# A nanobody against the helical face of YoeB

The starting design is a nanobody (VHH) that sits against a largely helical face of YoeB, a putative mRNA interferase from the Bacteroidota/Chlorobiota group. All complexes described here are modeled, and their binding outcomes are predicted rather than measured.

Target sequence: MYEVIPTKQALEDIESFRRAGDKASLKKIYALIEELYEHPYTGTGKPEPLKDNWSGYWSRRINKKDRLIYAVEEERVIVTVVQAKEHYGDK

Starting design: QLQLVESGGGLVQAGGSMRLSCAASGSIIQKVMGWHRQAPGKQRELVAAIFEPITDYDDSVKGRFTISRDNTKNTVYLQMNSLKVEDTAVYYCARLLADDDDVDWYWGQGTQVTVSS

The two are predicted to dock like this:
């Protein structure tokens, strides 16, 4: 149903999990993206709308630390994945 | 029951090309699919994954291998160019399966690719 489009940051985050050998997080990210095609607001990883500076974005848990952050454009039927890793110090 | 049947493997000279195919018994539309390989004496490792429009490649094959899919035929492909002896392995088609919070790959039987110098 939805087209899922990653930003450059999201792709870099995914690649970082692969290079670190974090197979569990990588598989979780793939599973979450599979859900976003069909149901971006429900499913695993505790989908939650974000507030304040992230208003209009949603999150899903990847692991204890990292979250998948994405936006849904209903008119265009597009989900944009903006990041897949917690970015301490660079925020 | 999900079945993944690989084909297209064989012997190829270094520098050559080969295309692997994976026929799935069910729909692969909007499913995460991939190719893994296992070289002699090594662990099975992810080579490429596709979850359209996103593709993810191991660094050792990036720029040489291309994963693609034909949803109308429930088929995933791996186009392998500029093959090296190091690419010699059994190649497995895979589909990501989630069971509750347990996520893992389901693999086919594999197809042998042998790259000779």

Numbering is sequential along each chain and follows no antibody scheme. Target Y30 lies at the center of the interface, surrounded by binder V32 from CDR1, A49, F51 and D56 from CDR2, and L96 and W105 from CDR3. Salt bridges flank this core: binder D56 and D59 pair with target R18, D59 also with target R19, binder K62 with target E15, and binder D104 with target K27.

Each step modifies the running best, initially the starting design. Replacements are carried forward only when predicted binding improves.

## The CDR loops around target Y30

Step 1 makes D99S in CDR3, where the aspartate has no steady contact with the target. The change does not appreciably alter the binder's predicted affinity. Serine finds no partner either, which suggests that this charge contributes little.

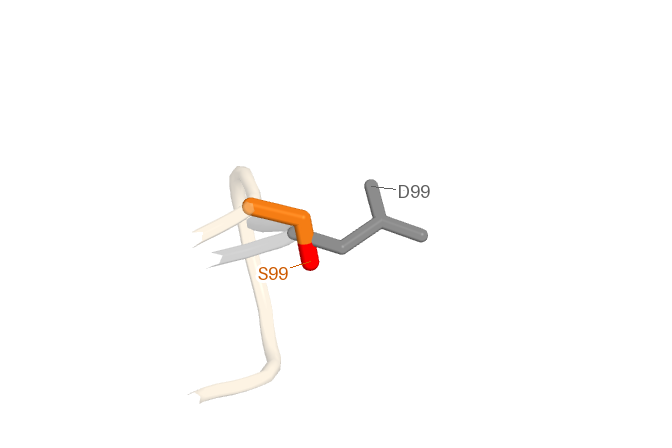
Close-up of D99S, with the old side chain gray and the new one orange; target residues, blue elsewhere, are too distant to be drawn. Each close-up shows one of several predicted models, with close polar atoms joined by dashes; a bond that most other predictions lack is treated as absent in the text.

Step 2 makes F51G+D101T. Binder F51 lies against target Y30 and I33 and forms a backbone hydrogen bond to target Y37, while binder D101 only grazes target K28. The variant is predicted to perform worse than the running best, and it cannot be placed reliably on the target. Losing a large nonpolar side chain is a plausible cause, although this step does not separate the replacements.

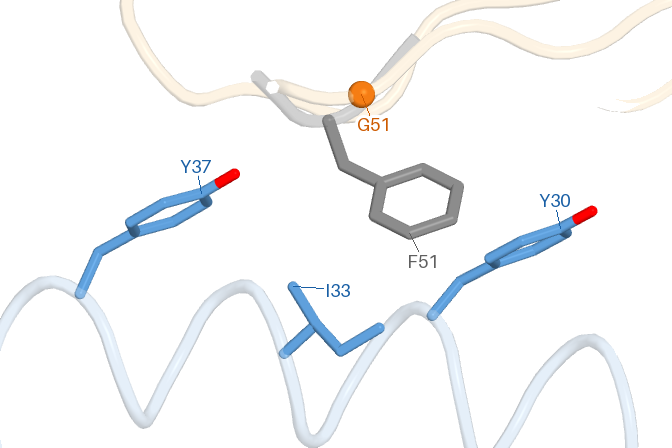
F51G beside target Y30, I33 and Y37.

Step 3 makes V32A in CDR1. The valine touches target Y30 and E34, and its backbone hydrogen-bonds to E34. Given this replacement, the variant is expected to fall short of the running best. No convincing binding arrangement emerges, so with its present neighbors the valine may supply packing that alanine cannot.

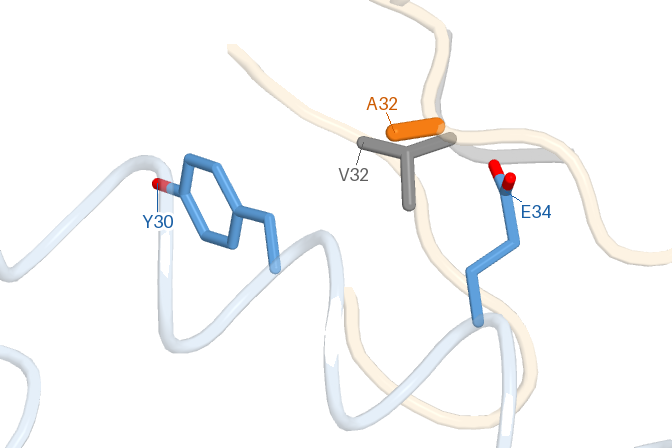
V32A laid onto the earlier design's pose, with target Y30 and E34.

Step 4 makes L96W in CDR3, where leucine nestles among target K27, Y30 and A31. With tryptophan, the modeled association seems to deteriorate. The binder's placement becomes uncertain, perhaps because the indole ring is too large for the space against the helix.

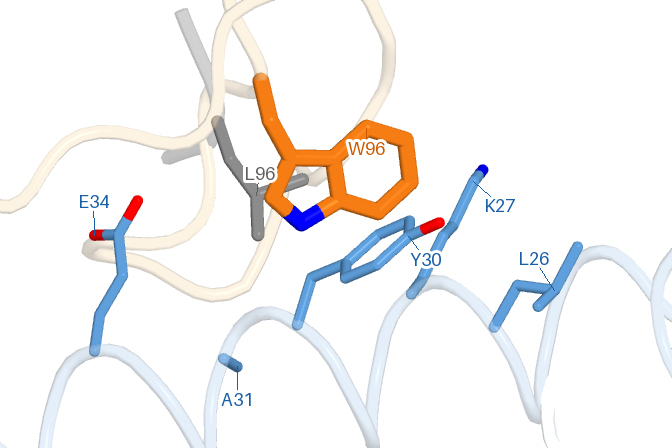
L96W among target L26, K27, Y30, A31 and E34.

Step 5 makes D56F in CDR2. The aspartate forms a salt bridge with target R18 and a hydrogen bond to target Y30. Following the replacement, the complex shows impaired predicted binding and no well-defined geometry. A phenyl ring can make neither polar interaction, which probably accounts for the loss.

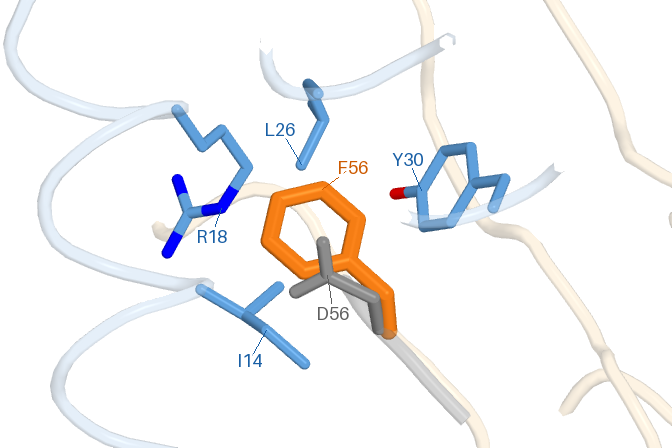
D56F laid onto the earlier design's pose, with target I14, R18, L26 and Y30.

Step 6 makes L96F+V103D. Both original CDR3 residues rest on target K27 and A31; the leucine also meets target Y30, and the valine's backbone hydrogen-bonds to K27. In a word, the prediction is worse. The new contacts cannot be assigned with confidence. An aromatic ring may again crowd position 96, or aspartate may be poorly suited to the valine's packing site.

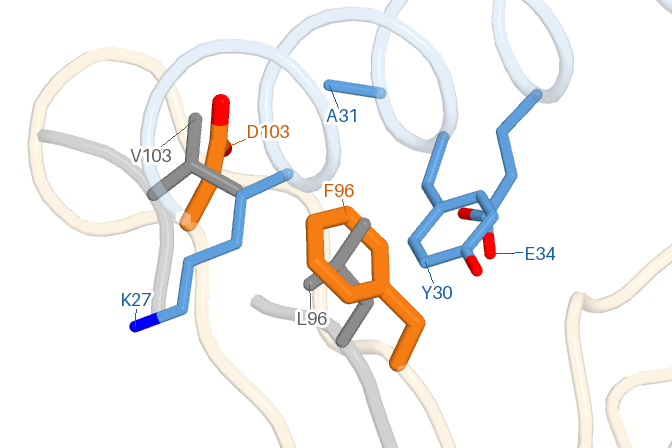
L96F+V103D with target K27, Y30, A31 and E34.

## CDR1 and CDR2 near target E34 and Y37

Step 7 makes Q30G in CDR1, removing a side chain that leans on target Y37. Predicted affinity is essentially unaltered. Glycine only brushes target E34 and Y37, so the glutamine's contact appears dispensable.

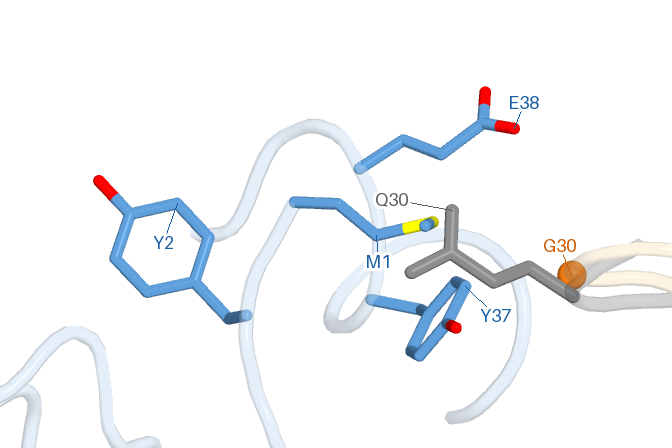
Q30G near target M1, Y2, Y37 and E38.

Step 8 makes F51R, replacing the ring that lies against target Y30 and I33. In the model, this variant performs worse than the running best. It has no dependable pose, plausibly because a charged group is costly to bury in a nonpolar patch.

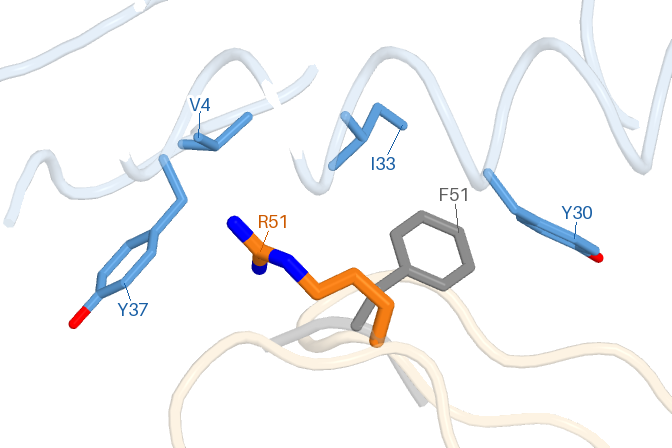
F51R with target V4, Y30, I33 and Y37.

Step 9 makes Q30N+F51I. The glutamine touches target Y37, while the phenylalanine contacts target Y30 and I33 and bonds to Y37 through its backbone. The variant is expected to surpass the running best, and both replacements are carried forward. Binder N30 retains the Y37 contact. Binder I51 fits against target I33, E34 and Y37, without the backbone bond. A branched aliphatic side chain may suit this helix better than a flat ring, but neither replacement can be credited alone.

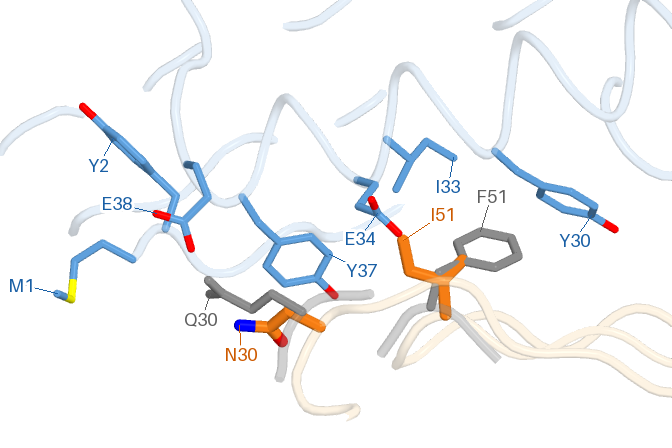
Q30N+F51I with target M1, Y2, Y30, I33, E34, Y37 and E38.

Step 10 makes V32A on this new background, where the valine still touches target Y30 and E34. The modeled association seems to improve, and A32 joins the running best. Alanine keeps the Y30 contact and the backbone bond to E34, while binder I51 now reaches target Y30 as well. The smaller residue may let the isoleucine settle closer. Comparison with step 3 shows that one replacement can have opposite effects depending on its neighbors.

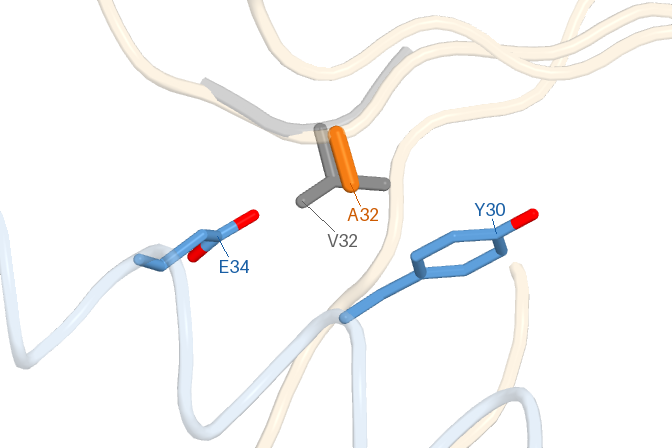
V32A beside target Y30 and E34.

Step 11 makes P53I in CDR2, where the proline now rests on P6 in a target strand. The complex shows improved predicted binding, and I53 is retained. The isoleucine itself only skims target V4, but nearby contacts shift. Binder A32 trades packing against target Y30 for E34, binder I51 leaves E34, and binder E52 exchanges its backbone bond to target Y37 for a packing contact. The benefit may therefore come from freeing the loop of proline's constraint.

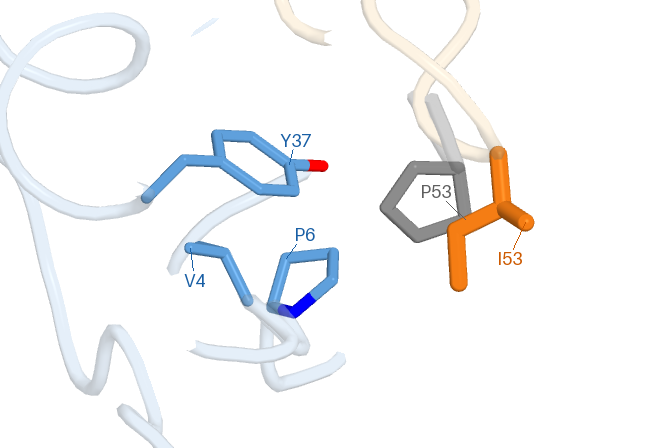
P53I near target V4, P6 and Y37.

## The rim of the interface

Step 12 makes D101T in CDR3. In the running best, this aspartate forms a salt bridge with target K28. The predicted effect is best summed up as neutral. Threonine makes no lasting contact, so the bridge seems to be worth little, as is common for ion pairs exposed to water.

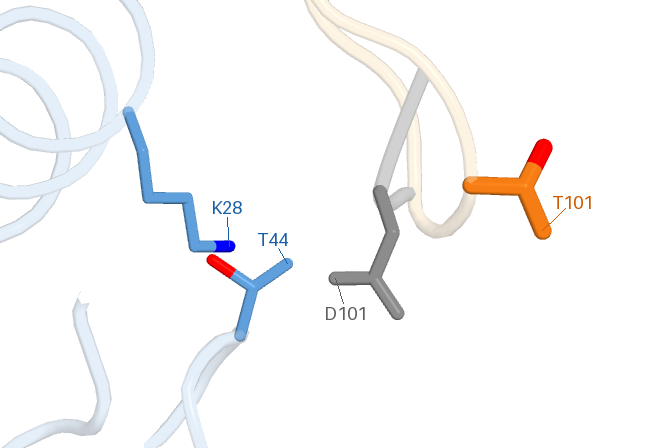
D101T with target K28 and T44.

Step 13 makes I54F in CDR2, where isoleucine contacts target P6 and I33. The change decreases predicted affinity. Phenylalanine keeps both partners and adds target L11, I14 and Y30. Elsewhere, binder N30 meets target M1, binder L46 meets target Y30, and binder I51 gains a backbone bond to target Y37. These gains do not explain the decline, though accommodating the ring could introduce strain.

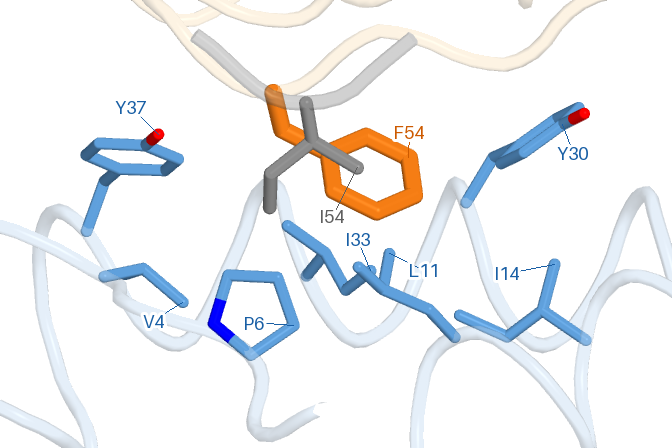
I54F among target V4, P6, L11, I14, Y30, I33 and Y37.

Step 14 makes A98S at a CDR3 position that scarcely reaches target A31. The variant is predicted to perform on par with the running best. Serine makes the same faint contact, suggesting that there is room for a small polar group but no use for it.

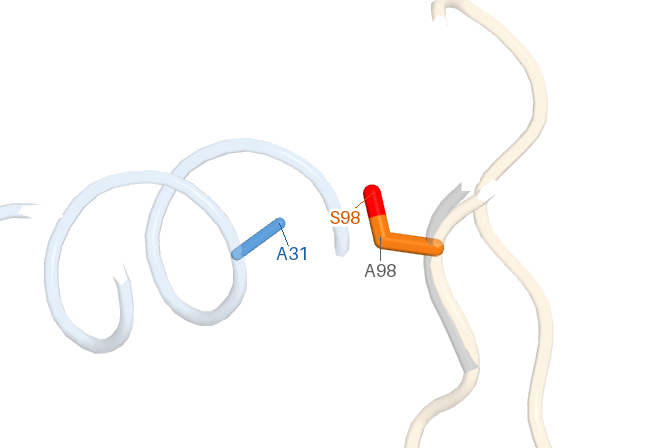
A98S beside target A31.

Step 15 makes K31H+A98F. Binder K31, in CDR1, lightly touches target E34, and binder A98 grazes target A31. The variant is expected to fall far short of the running best. Histidine hydrogen-bonds to E34, and phenylalanine presses against the same glutamate. Binder I51 also gains a backbone bond to target Y37, and binder I54 reaches target V4. Covering a carboxylate while removing a nearby positive charge could be costly, but the share of each replacement is unknown.

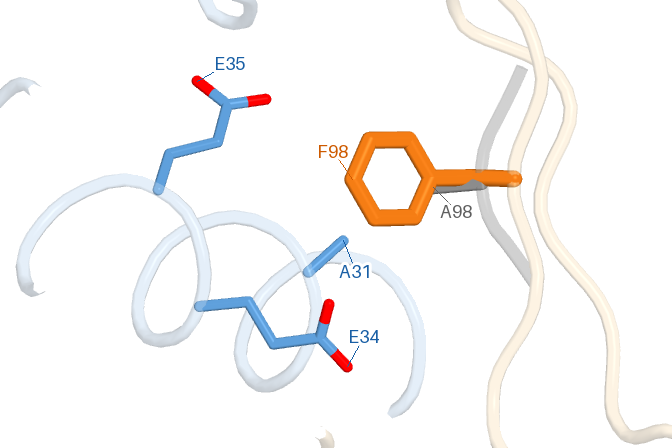
A98F with target A31, E34 and E35.

Step 16 makes Y57M in CDR2, where the tyrosine's backbone hydrogen-bonds to target R18. With methionine, the modeled association seems to hold. The bond persists, presumably because it does not require a particular side chain. Binder D56 also no longer sits close to the like-charged target E15, with no evident benefit.

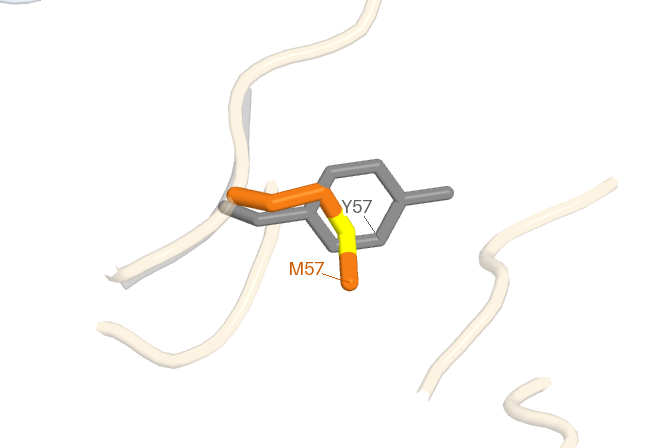
Y57M, with no target residue close enough to be drawn.

Step 17 makes E52R in CDR2, where glutamate lies against target Y37. Following this charge reversal, the complex shows impaired predicted binding. Arginine keeps the Y37 contact and adds a salt bridge to target E3, so the contacts offer no clear explanation.

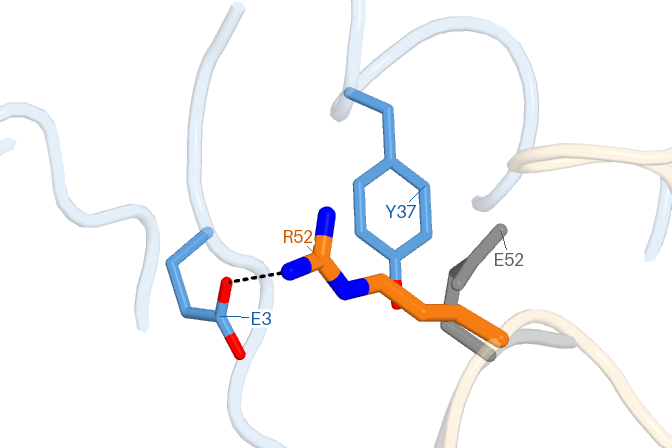
E52R with target E3 and Y37.

Step 18 makes E52F, replacing the same glutamate beside target Y37. The prediction, in a word, is worse. Phenylalanine also rests on Y37, while binder A32, I51 and I53 gain contacts with target Y30, E34 and I5, respectively. Again the contacts leave the result unexplained. Both arginine and phenylalanine are larger and lack the negative charge, so the loop may favor glutamate's size or acidity.

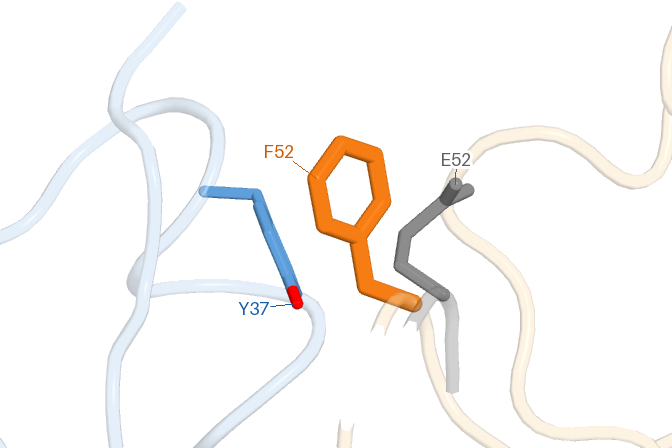
E52F beside target Y37.

## The whole interface

The best design overall carries Q30N+V32A+F51I+P53I. It is predicted to bind far better than the starting design, with moderate confidence in the modeled interface.

Final design: QLQLVESGGGLVQAGGSMRLSCAASGSIINKAMGWHRQAPGKQRELVAAIIEIITDYDDSVKGRFTISRDNTKNTVYLQMNSLKVEDTAVYYCARLLADDDDVDWYWGQGTQVTVSS

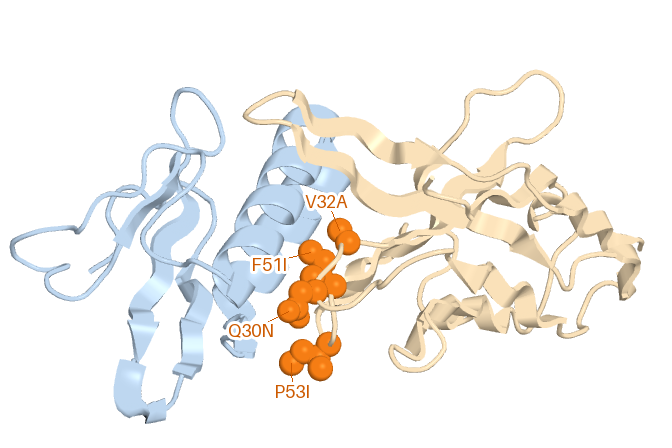
The final complex, with the target pale blue, the binder pale orange and the side chains that differ from the start as orange spheres.

The predictions favor a closely fitted nonpolar surface over the target helix that bears K27, Y30, I33 and Y37. On the binder, this means isoleucine at 51, introduced together with N30, and medium-sized aliphatic residues at I54 and L96. Alanine is preferred at 32 once N30 and I51 are present, and isoleucine is then preferred to proline at 53.

Beside this core, the models favor binder D56, which links target R18 and Y30. The salt bridges of binder D59, K62 and D104 and the packing of binder A49 and W105 remain in the final complex, although no step tests them. Binder positions 57, 98, 99 and 101 tolerate the single replacements tried.

The predictions argue against glycine or arginine at binder position 51, aromatic rings at 54, 56 and 96, arginine or phenylalanine at 52, and especially K31H+A98F beside target E34. On this surface, additional contacts alone are a poor guide to predicted binding, and a side chain that fits its neighbors appears to matter more.